# Minibinder variants against a metal-binding protein

The target is a metal-binding protein.

Target sequence: MNLPNCKKPCKDCPFRKDSLKGWLGENRMIEILNQHSFVCHKNKKLQCAGFMIIKGNESSFVSLAKTLNVETKLTGHELIFENKNDCINHHKNK

Starting binder sequence: SPEERRQRRARAEVFRLIMKLGRVLRKMMDAKAEGKKRDARRYAREAERIIREIVRIAEKNGIEETLHSAMMRFALQVFEELLKMPN

Structure prediction before any mutation:
């Protein structure tokens, strides 16, 4: 089954360790990470893979997939910050 | 504005109903796996009722874009697959 989520983080994903430092700013990243879902900025019909990875069970899409016992087929976990605070600090300042 | 607040409440209700739909679809899935055909059909009817309620709320409140959300499409894709499975 091919679910409506991105399977791997895109090159310009803000949740990647190698994203541009200071890109979105501290407050904007805090707002994003407090949301329960986040769509891919390149395709608004798909759930963002990086968001699903960093949020885990706090992502509504991941939670629904677990309820339904359906795999999201995510890859690229190693590209994404391990915790929200590191991601927020990355976007805070250069 | 009052209209924005009404739409926010409607979006929250649609979200809650999508999660409820997910739980009903899991019960339908389990019933089919266990060969409980009557239970599976009952859960299918319940899923359909929830879908109709989601559509009603979305149309009434002018938030039809929620019907095409990734969450909704996910739930509908699962429902369609379950309906295709032999009884």

All structures and effects on binding described here are computed predictions, not laboratory measurements.

## G22I

The G22I mutant ranks far worse than the starting design, which remains the incumbent. G22, on the binder's helix 1, lies just within reach of target L64, T67 and L68. With isoleucine there, the binder cannot be placed reliably on the target. Glycine probably lets helix 1 approach this target helix closely, leaving no room for a branched side chain.

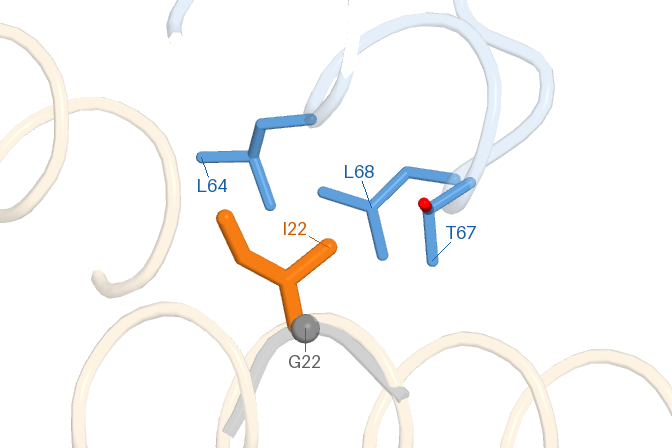
G22I laid onto the earlier design's pose, with the old residue in gray, the new side chain in orange and target L64, T67 and L68 in blue. Here and below, any dashes link polar atoms that lie close in one sampled model; the text counts only contacts that most of the models share.

## A70P

With A70P, on helix 4, predicted affinity rises sharply, and this mutant becomes the incumbent. Alanine rests against target P4, Q47 and F61. Proline keeps Q47 and F61, gives up P4 and reaches V39, K45 and L46, while binder R73 loses its packing against target K45. The compact, nonpolar ring seems to fill this loop-lined recess more fully than a methyl group can.

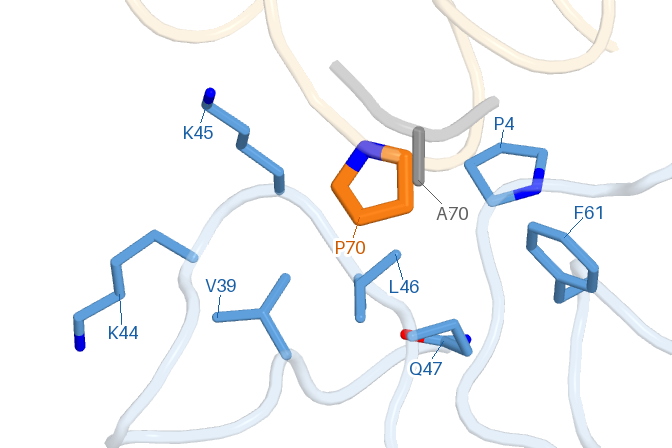
A70P among target P4, V39, K45, L46, Q47 and F61.

## R26L/F74Y

R26L/F74Y scores far below the incumbent. Before the changes, binder R26 on helix 1 hydrogen-bonds to the backbone of target T67 and leans on T67 and L68. Binder F74 on helix 4 sits among target L3, P4, F61, L64, A65 and L68. The mutant has no dependable binding pose. Losing the hydrogen bond or burying a hydroxyl in that nonpolar pocket could be responsible, but this pair cannot separate the two.

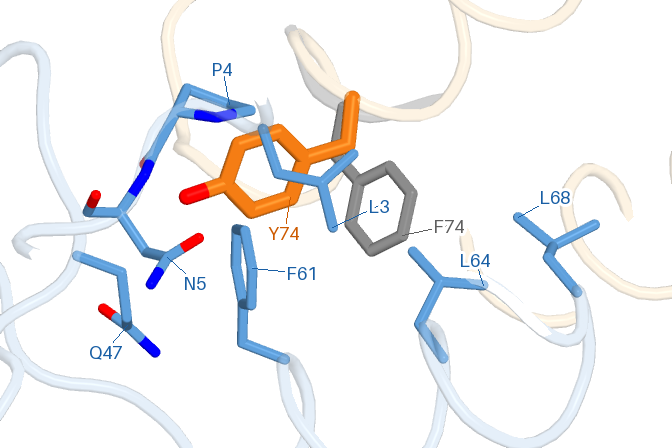
F74Y laid onto the earlier design's pose, near target L3, P4, F61, L64 and L68.

## Q77E

The Q77E mutant is a poorer predicted binder than the incumbent. Q77, on helix 4, touches target M1 and hydrogen-bonds to the backbone of target N2. Glutamate keeps the M1 contact but loses the bond, plausibly because a carboxylate cannot donate a hydrogen as an amide does. New contacts from binder P70 to target P4 and from binder F74 to target V70 do not compensate.

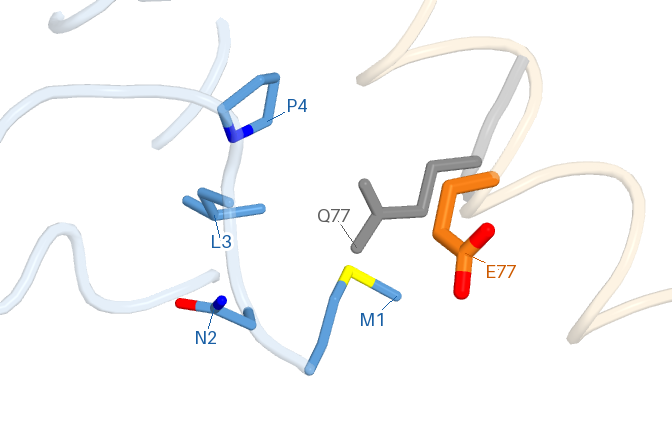
Q77E beside target M1, N2, L3 and P4.

## F15D/F74W

Under F15D/F74W, the modelled interface deteriorates severely. The incumbent's F15, on helix 1, lies against target H36 and S60, and its F74 occupies the nonpolar pocket. No trustworthy arrangement of the mutant complex emerges. Tryptophan may be too large for the pocket, and aspartate replaces an aromatic surface with a charge that is costly to bury. Either or both could matter.

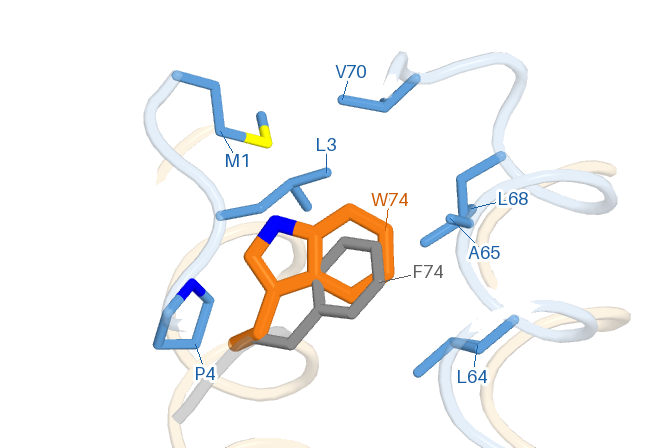
F74W with target L3, P4, L64, A65, L68 and V70.

## M19E

Predicted affinity falls with M19E. The incumbent's M19, on helix 1, only grazes target S60, S63 and L64. Glutamate forms a hydrogen bond to S60, and binder F15 gains a contact with target S37, so the contacts alone do not explain the decline. One possibility is that partly burying a charge near target L64 costs more than the bond returns.

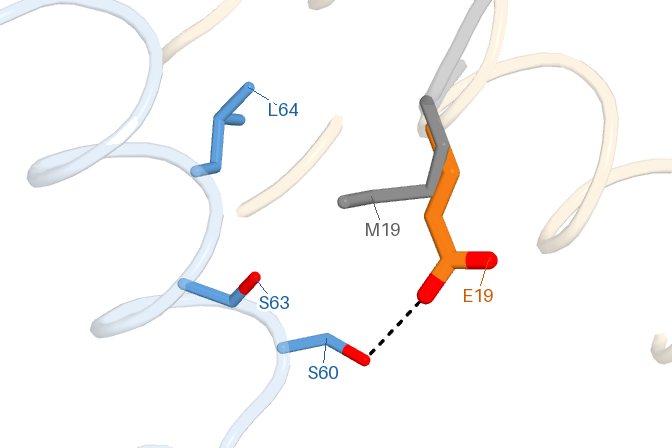
M19E facing target S60, S63 and L64.

## F15H/E81K

F15H/E81K ranks better than the incumbent, and both changes are carried forward alongside A70P. Histidine preserves phenylalanine's contacts with target H36 and S60 and adds a hydrogen bond to S60, which its ring nitrogens make possible. On helix 4, lysine at position 81 touches target M1 just as glutamate does. The new bond is a plausible benefit, but the charge reversal may also contribute.

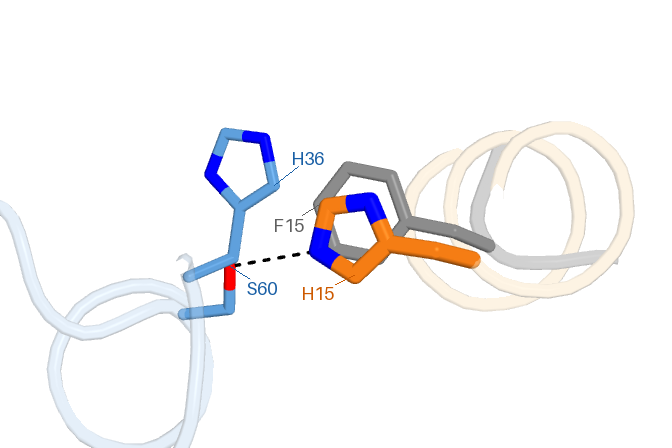
F15H next to target H36 and S60.

## G22K/R73W

G22K/R73W is a much poorer predicted binder. In the incumbent, G22 lies near target L64, T67 and L68, while R73 touches target P4 and hydrogen-bonds to the backbone of target K45. The mutant docks differently: K22 finds no lasting partner, and W73 meets target H36, E58 and S60, with a hydrogen bond to H36. Crowding at position 22 would agree with G22I, although losing the arginine's bond may matter too.

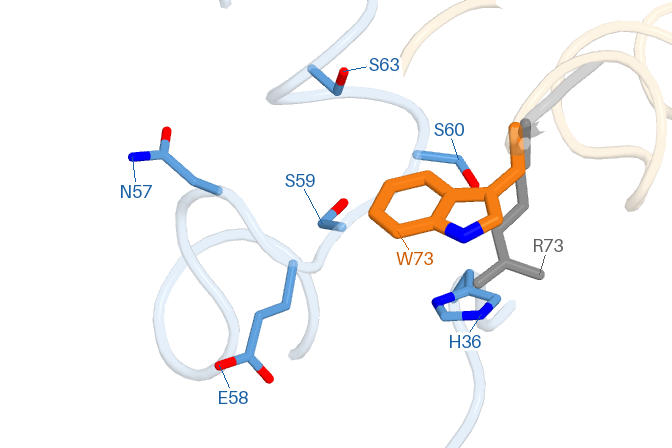
R73W with the old binder laid onto the new pose, near target H36, E58 and S60.

## K81R

K81R leaves the ranking essentially unchanged, so the incumbent keeps lysine. Both side chains lie against target M1. Each is long, flexible and positively charged, and arginine's larger head group appears to add nothing useful here.

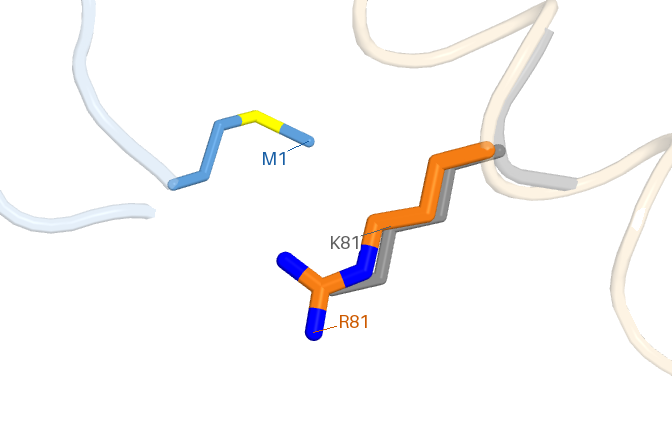
K81R beside target M1.

## F74Y

F74Y on its own ranks far worse than the incumbent. Phenylalanine is surrounded by target L3, P4, F61, L64, A65 and L68, whereas the tyrosine mutant cannot be docked with any certainty. The only difference is a hydroxyl, which probably finds neither space nor a hydrogen-bond partner in the pocket. This change could suffice to explain the R26L/F74Y result, leaving the effect of R26L unknown.

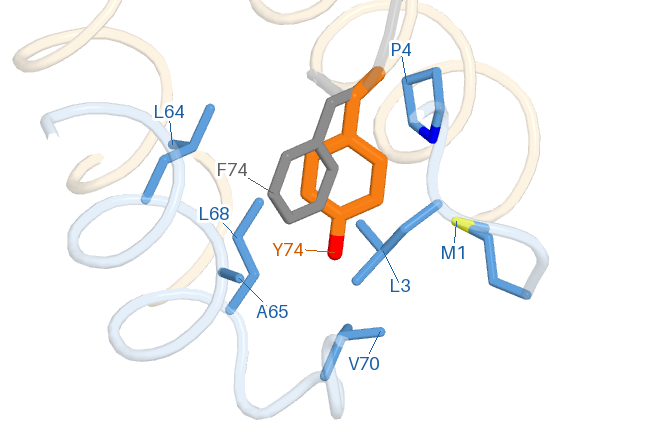
F74Y with target L3, P4, L64, A65, L68 and V70.

## L25P/F74D

With L25P/F74D, predicted affinity falls steeply. The incumbent's L25 brushes target L68, and its F74 fills the pocket. The mutant adopts another pose, in which neither new residue holds a consistent target contact. Aspartate is short, charged and poorly suited to a nonpolar pocket, while proline within helix 1 may distort the backbone. Their shares of the loss cannot be separated.

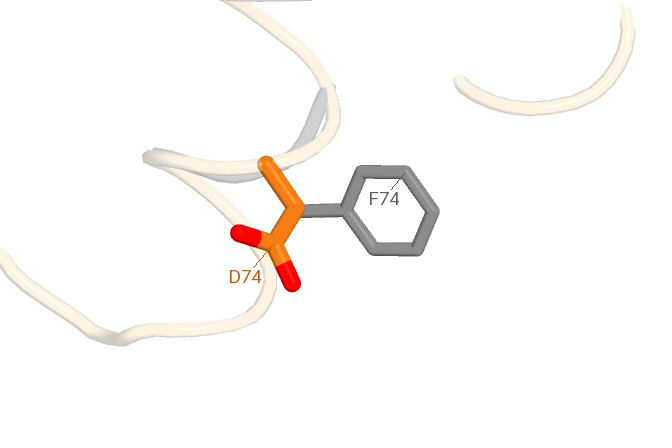
F74D with the old binder laid onto the new pose and no target residue close enough to draw.

## Q77N

The Q77N mutant scores below the incumbent. Glutamine hydrogen-bonds to the backbone of target N2, whereas asparagine only skims target M1. The amide is retained on a side chain one carbon shorter, so it probably cannot reach. As with Q77E, the bond disappears and this position gains nothing in exchange.

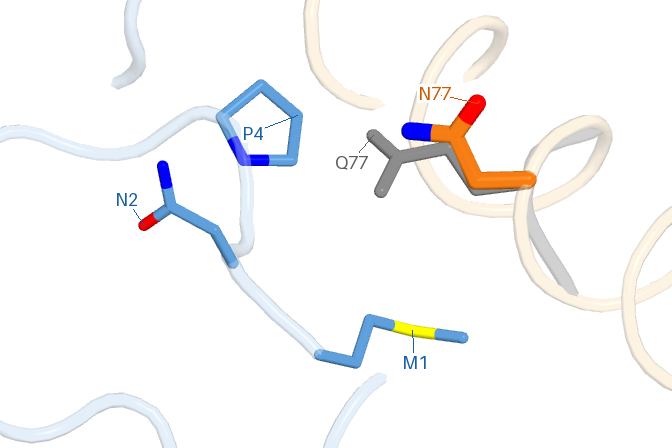
Q77N near target M1, N2 and P4.

## R26A/K81M

R26A/K81M ranks about level with the incumbent and is not carried forward. Alanine loses the hydrogen bond to the backbone of target T67 and makes only glancing contact with T67 and L68. Binder M29 also stops resting on target L68, while M81 maintains the contact with target M1. The R26 bond may be dispensable, unless a gain from methionine masks its loss.

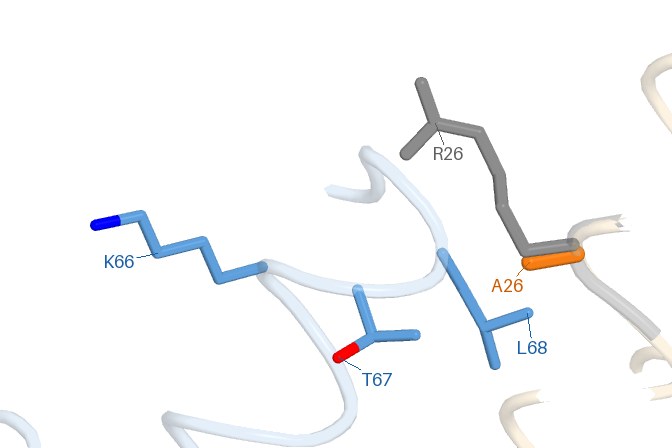
R26A opposite target K66, T67 and L68.

## H15L/Q77M

The modelled interface improves with H15L/Q77M, which becomes the incumbent. Leucine stays against target S60 but gives up histidine's hydrogen bond and its contact with target H36. Methionine trades the bond to the target N2 backbone for packing against target M1. Elsewhere, binder M19 gains contact with target S63, and binder P70 with target P4.

Nonpolar packing may be worth more here than hydrogen bonds that must compete with water. Neither change can be credited alone.

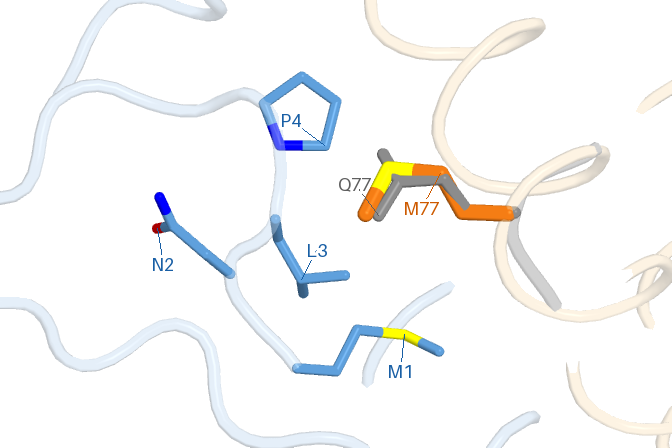
Q77M beside target M1, N2, L3 and P4.

## M19S/M29F

M19S/M29F ranks worse than the incumbent. Binder M19 lies across target S63 and L64, and binder M29, farther along helix 1, is marginally in touch with target L68. Neither replacement keeps a stable target contact. Serine is probably too short to span the gap, and the rigid phenylalanine ring brings no visible return, though either change could carry the penalty.

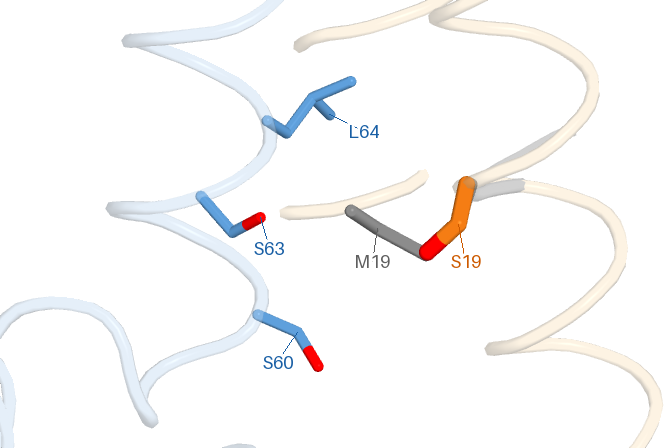
M19S facing target S60, S63 and L64.

## L15F/I18Q

L15F/I18Q scores far below the incumbent. Phenylalanine keeps leucine's contact with target S60 and adds H36, while glutamine loses I18's light touch on target L64. Binder M19 also comes away from target S63 and L64, and binder P70 from target P4. Since earlier incumbents accommodate F15, a polar residue at position 18 may be unsettling helix 1, but no mutant isolates that effect.

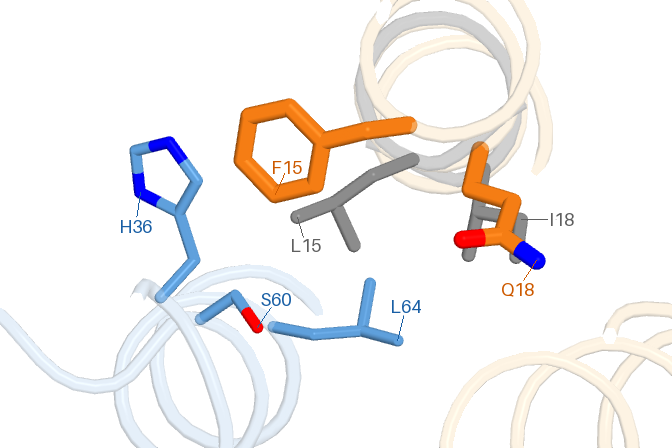
L15F/I18Q with target H36, S60 and L64.

## R23S/M77F

Predicted affinity falls with R23S/M77F, and the incumbent stands. Position 23 on helix 1 just reaches target T67 with either side chain, and phenylalanine at position 77 meets target M1 as methionine does. These contacts do not explain the drop. A flexible methionine may fit the target's N-terminus better than a ring, or the arginine's charge may be useful.

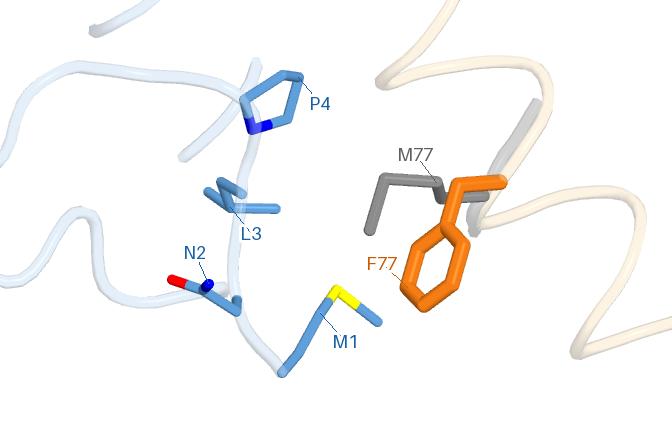
M77F beside target M1, N2, L3 and P4.

## F15L/A70P/Q77M/E81K

The best design overall is the H15L/Q77M mutant, which differs from the start by F15L/A70P/Q77M/E81K. It ranks far better than the starting design, and its interface is predicted with confidence.

Final binder sequence: SPEERRQRRARAEVLRLIMKLGRVLRKMMDAKAEGKKRDARRYAREAERIIREIVRIAEKNGIEETLHSPMMRFALMVFEKLLKMPN

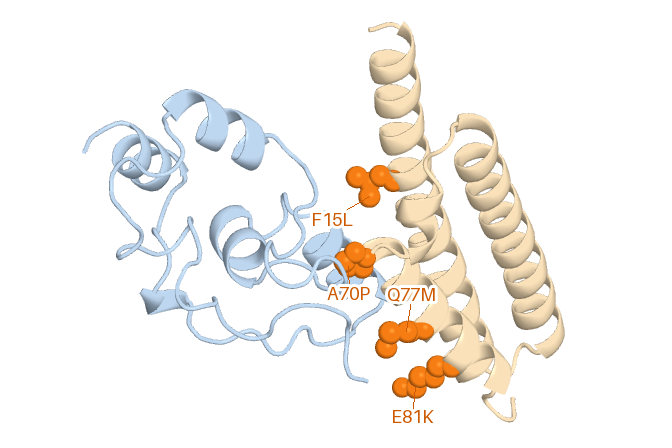
The whole final complex, with the target in pale blue, the binder in pale orange and the side chains that differ from the start as orange spheres.

## What the predictions favor against this target

The predictions favor a largely nonpolar interface centred on binder helix 4. Position 74 calls for phenylalanine in the pocket formed by target L3, P4, F61, L64, A65, L68 and V70. Proline at position 70, against target V39, K45, L46, Q47 and F61, gives the only improvement traceable to a single change. Binder M71 and V78 add nonpolar contacts but are never varied, and binder R73 supplies a hydrogen bond to the target K45 backbone.

Around that core, the preferred combination is binder L15 against target S60 and binder M77 against target M1. Methionine at position 19 appears to suit target S63 and L64, and glycine is favored at position 22. Position 81 seems tolerant of long side chains, and the R26 hydrogen bond may be optional.

The single changes to avoid are F74Y and G22I above all, followed by M19E, Q77E and Q77N. Paired changes also caution against tryptophan or aspartate at position 74, lysine at 22, serine at 19, glutamine at 18 and proline at 25, with less certain attribution. An added hydrogen bond does not reliably raise predicted affinity on this surface, where a close nonpolar fit appears to be the better guide.